# Tuning a nanobody against a MazF family regulator

The target was a MazF family transcriptional regulator from a marine sediment metagenome.

Target sequence: MELRRGHIISINKKEWQHSKSKPYRPALVVIEGKGEYTIAAPITHVKKRNKYCIEIHSPDDLVEGSLKYKVSYIKVNDTQPISNKSIRKIIGRINQEKIKEVLTILDEILEKKLIK

Starting nanobody, numbered sequentially: EVQLVESGGGLVQPGGSLRLSCAASGVTSSDSPMGWFRQAPGKGREFVATHRENEYGVRTNYADSVKGRFTISRDNAGNSVYLQMNSLRAEDTAVYYCLFVYPPDLFTPDAIKYWGQGTQVTVSS

Structure prediction before any mutation:
């Protein structure tokens, strides 16, 4: 499986939290990892008012695949390393404009970490 | 193991220019953010600039206090980052540290774990 930035992947939900529910959730590949990990942001259908969450529309913002819901949210502020073993499959890919939007928010988050 | 070495600091008059360099070793990806922060005596750490480059382009960010005066750049291999500092002011006096963010650490509490020994910049008449 060759992962690239912008891929939407299905991952084991246990990697995000302790959960007894269905094991798989969508996530966005933000930085393809080298070795054992990929850097990914969770995708949720639950509306988020956080400025670090990006609204995406299926299929308008996708170049491939689909999401279950017409409107979903990328939680860029919850981006984290995930084990490559937790990745089930690629289910889609967001377009270049949405990738640029995600990367802009990542840079803002990094800037805020440095201000302290 | 990542190692960072800053250079290019010195004493300069207000309005002058300096170019800082940071050589990195042990870095395996140019996609990782690199940049600069500074610390003046008795003050906390202050963000200066960051640079990230990938297949979608180059992204740079600057603190408002240096925007328009400082320019960050990175060599093609991504192992060195530079800070061109123009129109220097007394308040730019600080030790300047090169930083590197290892991608697995990017959103951990200690994302910025790698920085060098620093290089002193003193702006004085």
């Amino acid at each position: 499986m060759e992962l690239r930035r912008g891929h939407i992947i299905s991952i084991n939900k246990k990697e995000w939290q302790h959960s007894k529910s269905k094991p798989y959730r969508p996530a966005l590949v933000v930085i393809e990892g080298k070795g054992e990990y990929t850097i990914a942001a969770p995708i949720t259908h639950v509306k988020k008012r956080n400025k670090y969450c990006i609204e995406i529309h299926s299929p308008d913002d996708l170049v491939e695949g689909s999401l279950k819901y017409k409107v979903s949210y990328i939680k860029v502020n919850d981006t984290q390393p995930i084990s490559n073993k937790s990745i089930r499959k690629i289910i889609g890919r967001i377009n270049q404009e949405k990738i640029k939007e995600v990367l802009t928010i990542l840079d803002e988050i990094l800037e805020k970490k440095l201000i302290k | 193991e990542v190692q960072l070495v800053e250079s290019g600091g010195g004493l300069v008059q207000p309005g002058g220019s300096l170019r800082l360099s940071c050589a990195a070793s042990g870095v395996t990806s140019s996609d990782s953010p690199m940049g600069w922060f500074r610390q003046a005596p008795g003050k906390g750490r202050e963000f200066v600039a960051t640079h990230r480059e990938n297949e979608y382009g180059v992204r740079t960010n600057y603190a408002d206090s240096v925007k328009g005066r400082f320019t960050i750049s990175r060599d093609n291999a991504g192992n060195s980052v530079y800070l061109q500092m123009n129109s220097l002011r007394a308040e730019d006096t600080a030790v300047y540290y090169c930083l590197f963010v290892y991608p697995p650490d990017l959103f951990t509490p200690d994302a910025i774990k790698y920085w060098g020994q620093g290089t002193q910049v003193t702006v004085s008449s």

All structures and outcomes here were computed, with predicted complexes judged at their interface, and none was measured.

## 1. L106D

The binder's Leu106, in CDR3, grazed target Ile31 and Lys113. Predicted binding was weaker with aspartate, and the starting design remained the incumbent. No reliable pose emerged, but a short, charged side chain may have offered too little nonpolar surface.

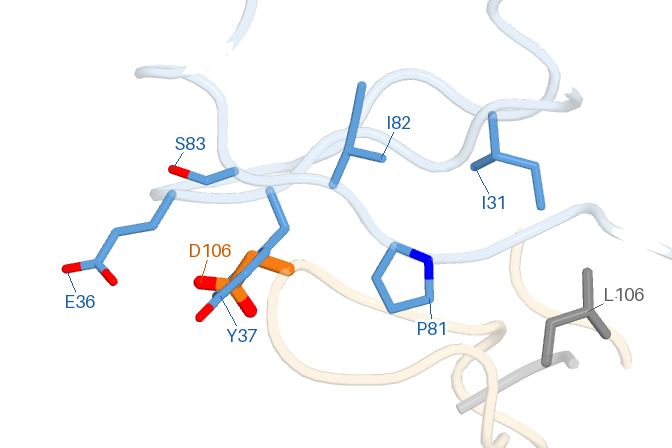
L106D overlaid on the earlier pose near target Ile31 and Tyr37, with the old side chain gray, the new orange and target residues blue. In every panel, a dashed line is a polar contact in that particular model; the discussion ignores those that don't recur across predictions.

## 2. R52S/L106F

Binder Arg52, in CDR2, formed a salt bridge with target Asp107, while Leu106 touched the target lightly. The calculation disfavored the pair. The pose was uncertain, so either the missing charge or the added ring could have been responsible.

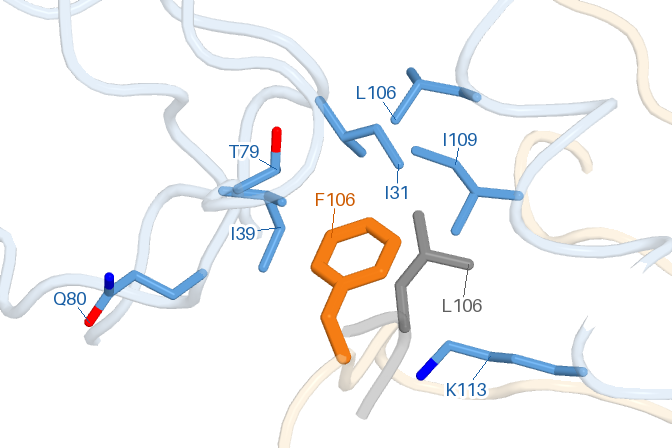
L106F overlaid on the earlier pose near target Ile31, Ile39 and Lys113.

## 3. P33I

Binder Pro33, in CDR1, had no lasting contact. Isoleucine was predicted to bind far better and became the incumbent. It only brushed target Leu114, but the nanobody shifted: its Pro104 settled against target Ile31 and Ile39, while its Thr108 and Ile112 lost contacts. Removing proline's constraint probably allowed a better overall fit.

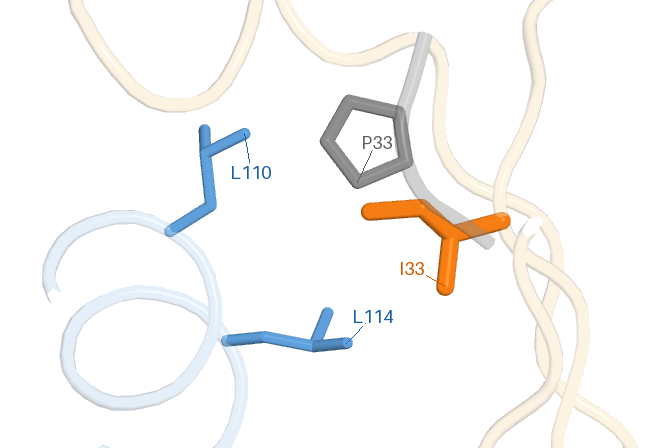
P33I beside target Leu110 and Leu114.

## 4. D31Q/P104K/F107G

Binder Asp31 grazed target Arg5. In CDR3, Pro104 lay against target Ile31, Tyr37 and Ile39, and Phe107 against Ile31, Ile39, Thr79, Leu110 and Lys113. The predicted effect was strongly negative, leaving no dependable pose. Removing the ring and putting charge on a hydrophobic patch were both plausible causes.

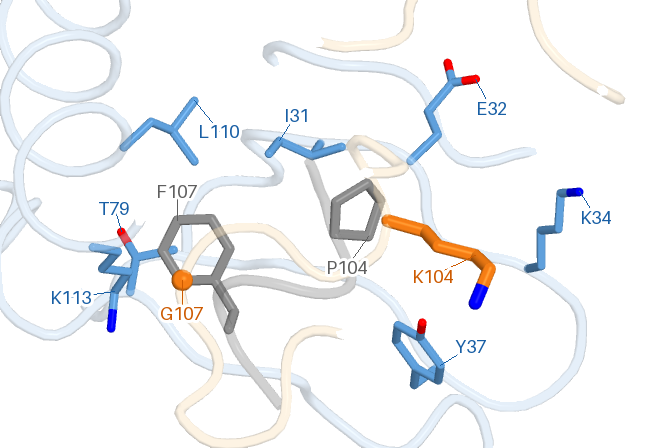
F107G and P104K overlaid on the earlier pose near target Ile31, Tyr37 and Leu110.

## 5. P103V/T108L/A111G

Within CDR3, Pro103 skimmed target Ile31 and Leu110, Thr108 skimmed Tyr37, and Ala111 made no steady contact. Predicted binding was essentially unchanged, so the incumbent stayed. Val103 pressed closer to proline's partners and Leu108 met target Tyr37 and Pro81, but binder Pro104 left Ile39, perhaps cancelling the gains.

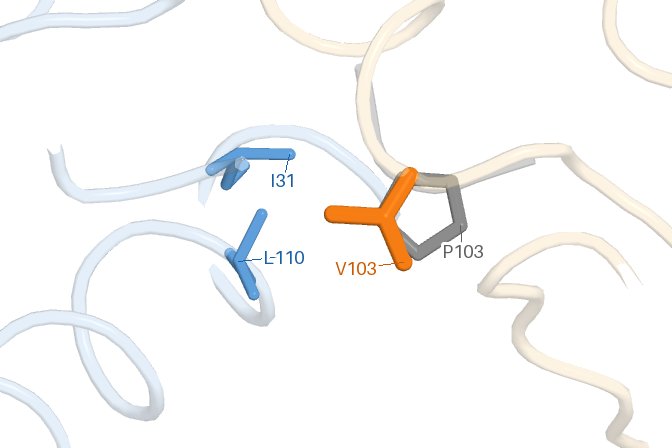
P103V beside target Ile31 and Leu110.

## 6. R52W/L106S

Binder Arg52 paired with target Asp107 despite lying near the like-charged Arg5, and binder Leu106 now rested on target Leu110, Lys113 and Leu114. This variant was predicted to bind much worse and had no trustworthy pose. Giving up a salt bridge and hydrophobic packing together probably cost too much.

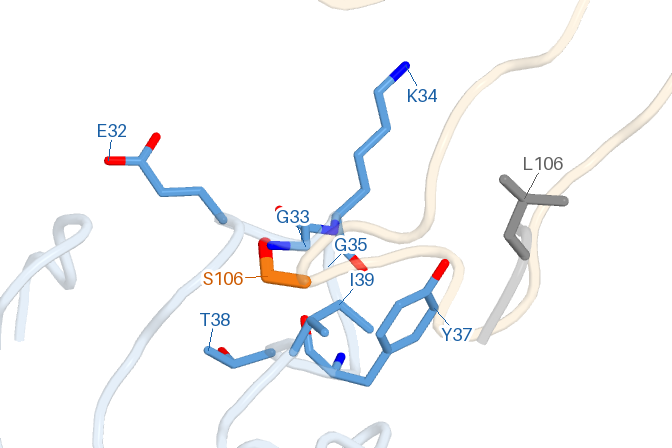
L106S overlaid on the earlier pose near target Lys34, Tyr37 and Ile39.

## 7. T108L/K113R

Binder Thr108 grazed target Tyr37. Binder Lys113, also in CDR3, lay on target Leu114 and hydrogen-bonded to the backbone of Leu114 and Lys116. The calculation favored both swaps together, making a new incumbent. Leu108 covered target Tyr37 and Pro81, while Arg113 bonded to the backbone of target Lys113 and Leu114. Arginine suits exposed carbonyls at a helix end, though neither swap was tested alone.

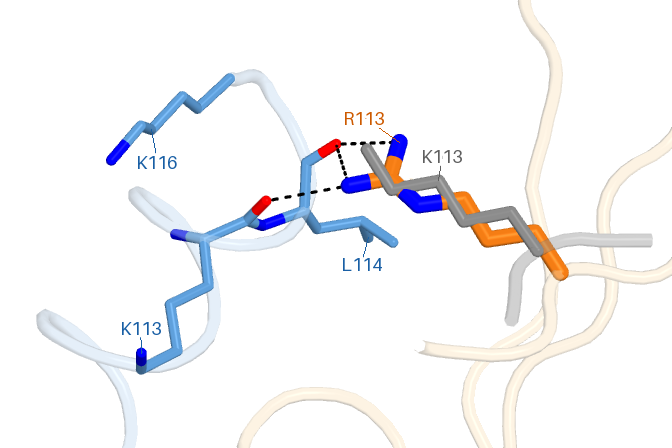
K113R beside target Lys113, Leu114 and Lys116.

## 8. I33L/R59G

Binder Ile33 leaned on target Leu114, while Arg59, in CDR2, lay against target Asp107 and formed a salt bridge with Glu111. The swaps were predicted to weaken binding. Leu33 kept its partner but Gly59 scarcely reached Asp107, suggesting that the lost arginine mattered more.

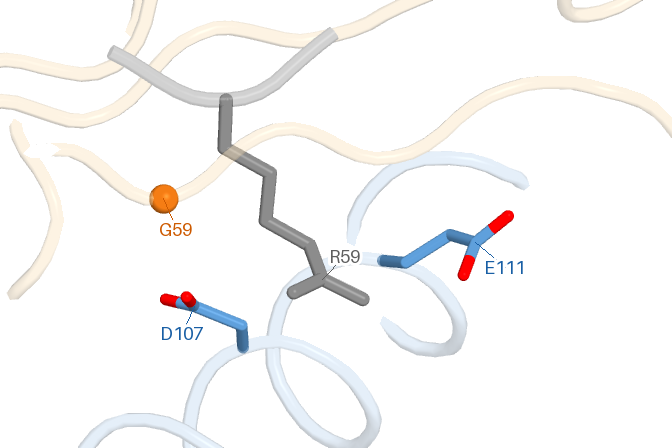
R59G beside target Asp107 and Glu111.

## 9. L108Y

Binder Leu108 covered target Tyr37 and Pro81. Tyrosine made little predicted difference and was not kept. It contacted target Ile39 and Pro81 and hydrogen-bonded to the Lys34 backbone, apparently trading one adequate fit for another.

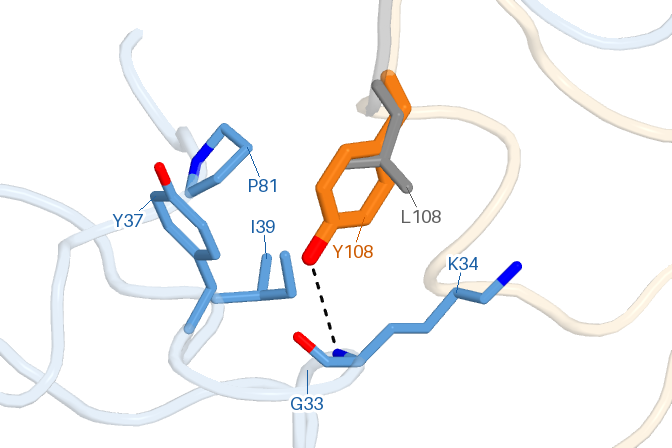
L108Y among target Lys34, Tyr37, Ile39 and Pro81.

## 10. R52N/P103V/P104A

Binder Arg52 paired with target Asp107, Pro103 brushed Ile31 and Leu110, and Pro104 sat on Ile31 and Ile39. The predicted effect was neutral, leaving the incumbent in place. Asn52 hydrogen-bonded to Asp107, Val103 packed more closely, Ala104 retained Ile39, and binder Glu55 paired with target Arg5. A neutral hydrogen-bond donor could apparently replace arginine in this company.

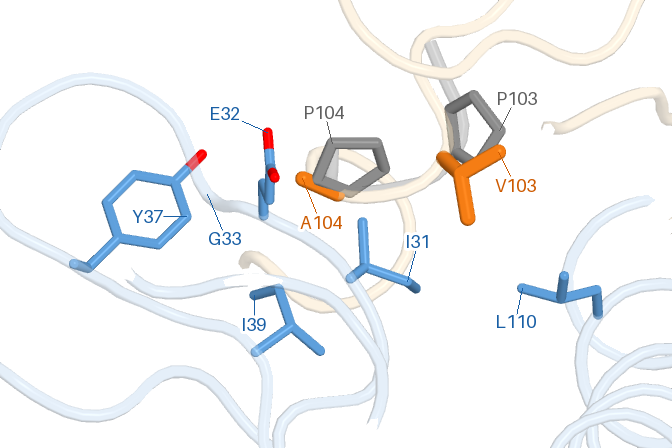
P104A and P103V near target Ile31, Ile39 and Leu110.

## 11. T28G/P104A

Binder Thr28, in CDR1, skimmed target Lys34, and Pro104 rested on Ile31 and Ile39. Predicted binding was stronger, and this variant became the incumbent. Gly28 had no steady partner and Ala104 kept only Ile39, but binder Glu55 formed a salt bridge with target Arg5 and binder Phe107 reached target Ile109. The smaller residues may have let the loops settle.

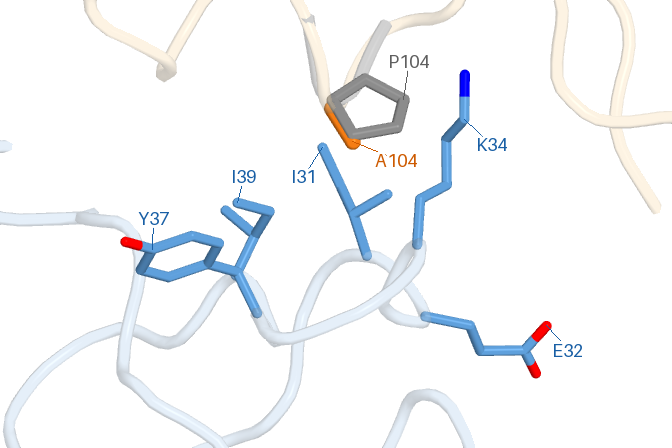
P104A near target Ile31, Tyr37 and Ile39.

## 12. D31F/R52V/V101F

Binder Asp31 and Arg52 formed salt bridges with target Arg5 and Asp107, respectively, Arg52 also touched Leu110, and Val101 in CDR3 lay on Leu114. The calculation strongly disfavored this set. Phe101 kept Leu114, but Phe31 and Val52 merely brushed the charged partners, which their nonpolar side chains probably left unsatisfied.

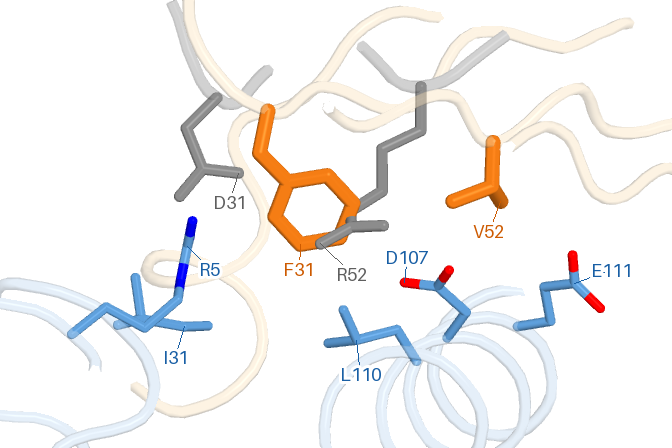
R52V and D31F near target Arg5, Asp107 and Leu110.

## 13. Y102L/L106Y/L108V

In CDR3, Tyr102 grazed target Lys34, Leu106 rested on Leu110, Lys113 and Leu114, and Leu108 on Pro81. The variant was predicted to bind far worse. Tyr106 kept leucine's partners and added backbone hydrogen bonds, while Val108 exchanged Pro81 for Tyr37. However, binder Glu55 lost target Arg5 and binder Val101 lost Leu114, so local gains may have disturbed the wider fit.

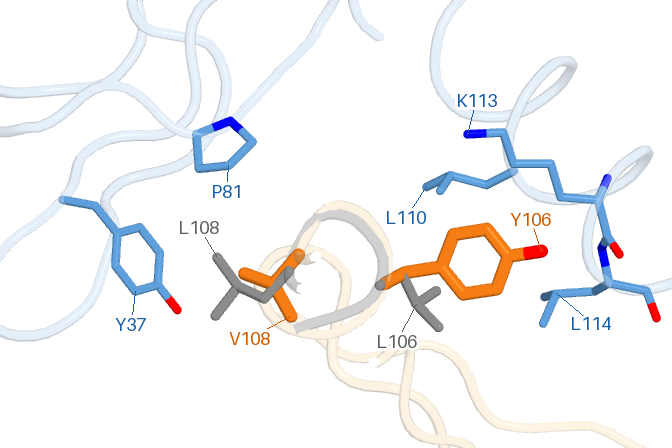
L106Y and L108V near target Tyr37, Pro81, Lys113 and Leu114.

## 14. D31E/Y56D/I112P

Binder Asp31 paired with target Arg5, Tyr56 in CDR2 spread across Arg5, Ile99, Lys100 and Leu103, and Ile112 in CDR3 had no steady partner. The predicted effect was positive, and all three swaps entered the incumbent. Glu31 preserved the salt bridge, Asp56 touched Lys100 and Leu103, and Pro112 stayed free. Binder Asn54 reached target Leu103, and framework Asn61 hydrogen-bonded to target Glu111. Negative charge near Lys100 may have helped, but no swap was isolated.

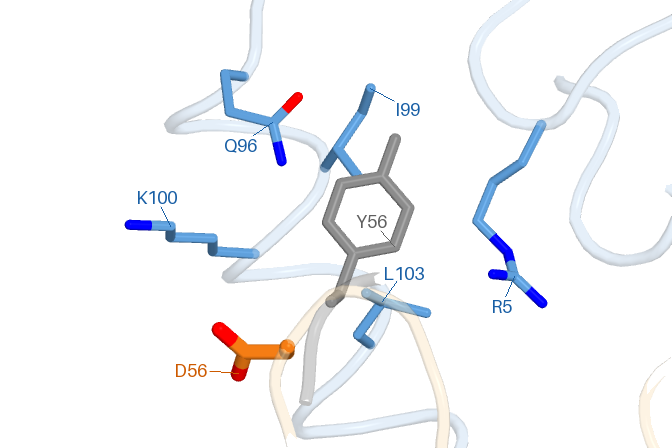
Y56D near target Arg5, Ile99, Lys100 and Leu103.

## 15. I33V

Binder Ile33 leaned on target Leu114. Valine left predicted binding about level and was not adopted. It held the same contact, suggesting that either branched side chain sufficed.

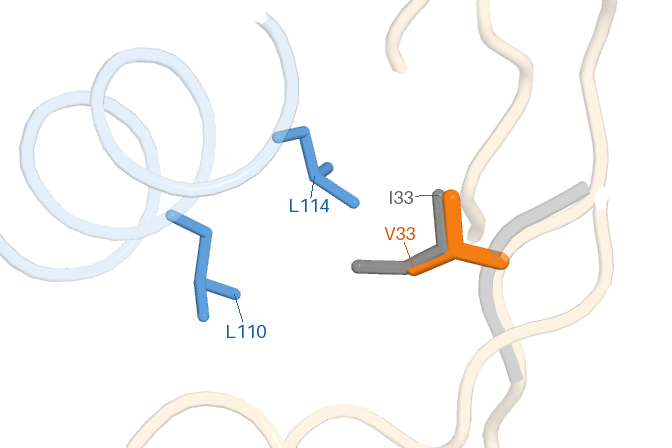
I33V beside target Leu110 and Leu114.

## 16. N54F/L106E

Binder Asn54, in CDR2, touched target Leu103, and binder Leu106 touched Lys113 and Leu114. The calculation was indifferent, so the incumbent stood. Phe54 reached target Leu103 and Leu110, although binder Arg52 and Pro103 lost Leu110. Glu106 lay on Leu110 and Leu114 and made a backbone hydrogen bond with target Lys113. Being longer than aspartate, it could perhaps pack while keeping its charge exposed.

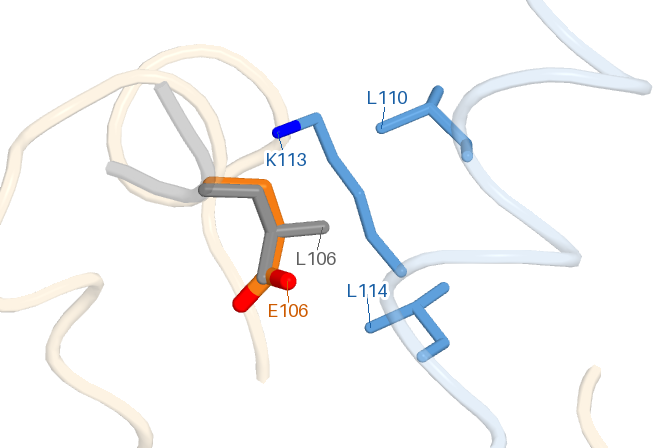
L106E beside target Leu110, Lys113 and Leu114.

## 17. A104P/R113K

Binder Ala104 touched target Ile39, while Arg113 lay on target Leu114 and bonded to the backbone of Lys113 and Leu114. Restoring both original residues was predicted to weaken binding. Pro104 regained target Ile31, but the lysine made only glancing contacts, so the lost hydrogen bonds were the likelier cause.

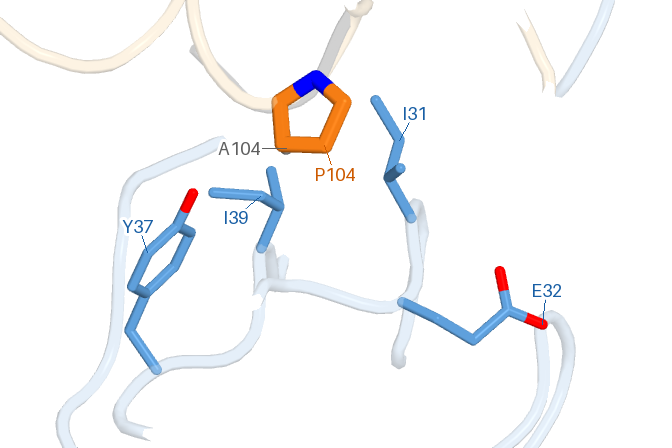
A104P near target Ile31, Tyr37 and Ile39.

## The best design

Variant 14 was the overall best, predicted to bind far better than the start, with a confidently modelled interface. It carried T28G, D31E, P33I, Y56D, P104A, T108L, I112P and K113R.

Final sequence: EVQLVESGGGLVQPGGSLRLSCAASGVGSSESIMGWFRQAPGKGREFVATHRENEDGVRTNYADSVKGRFTISRDNAGNSVYLQMNSLRAEDTAVYYCLFVYPADLFLPDAPRYWGQGTQVTVSS

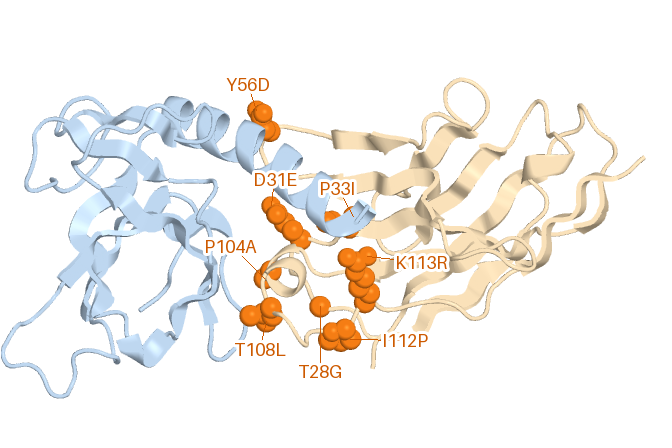
The final complex, with the target pale blue, the binder pale orange and changed side chains as orange spheres.

## What this target wants

The predictions favored hydrophobic cover over target Ile31, Ile39, Pro81, Leu110 and Leu114. Binder Phe107 made the broadest contact, supported by alanine at 104, leucine or tyrosine at 108, and aliphatic residues at 101 and 106. Position 33 preferred isoleucine or valine to proline, the largest gain traced to one swap.

Around that core, the calculation favored complementary polar groups: acidic binder residues 31 and 55 for target Arg5, arginine at 59 and arginine or asparagine at 52 for target Asp107, and arginine at 113 for the backbone at the target's helix end.

The predictions argued against aspartate at binder position 106. With less certainty, since the swaps came in groups, they also disfavored serine or aromatics there, glycine at 59 or 107, lysine at 104, and nonpolar replacements at 31 or 52.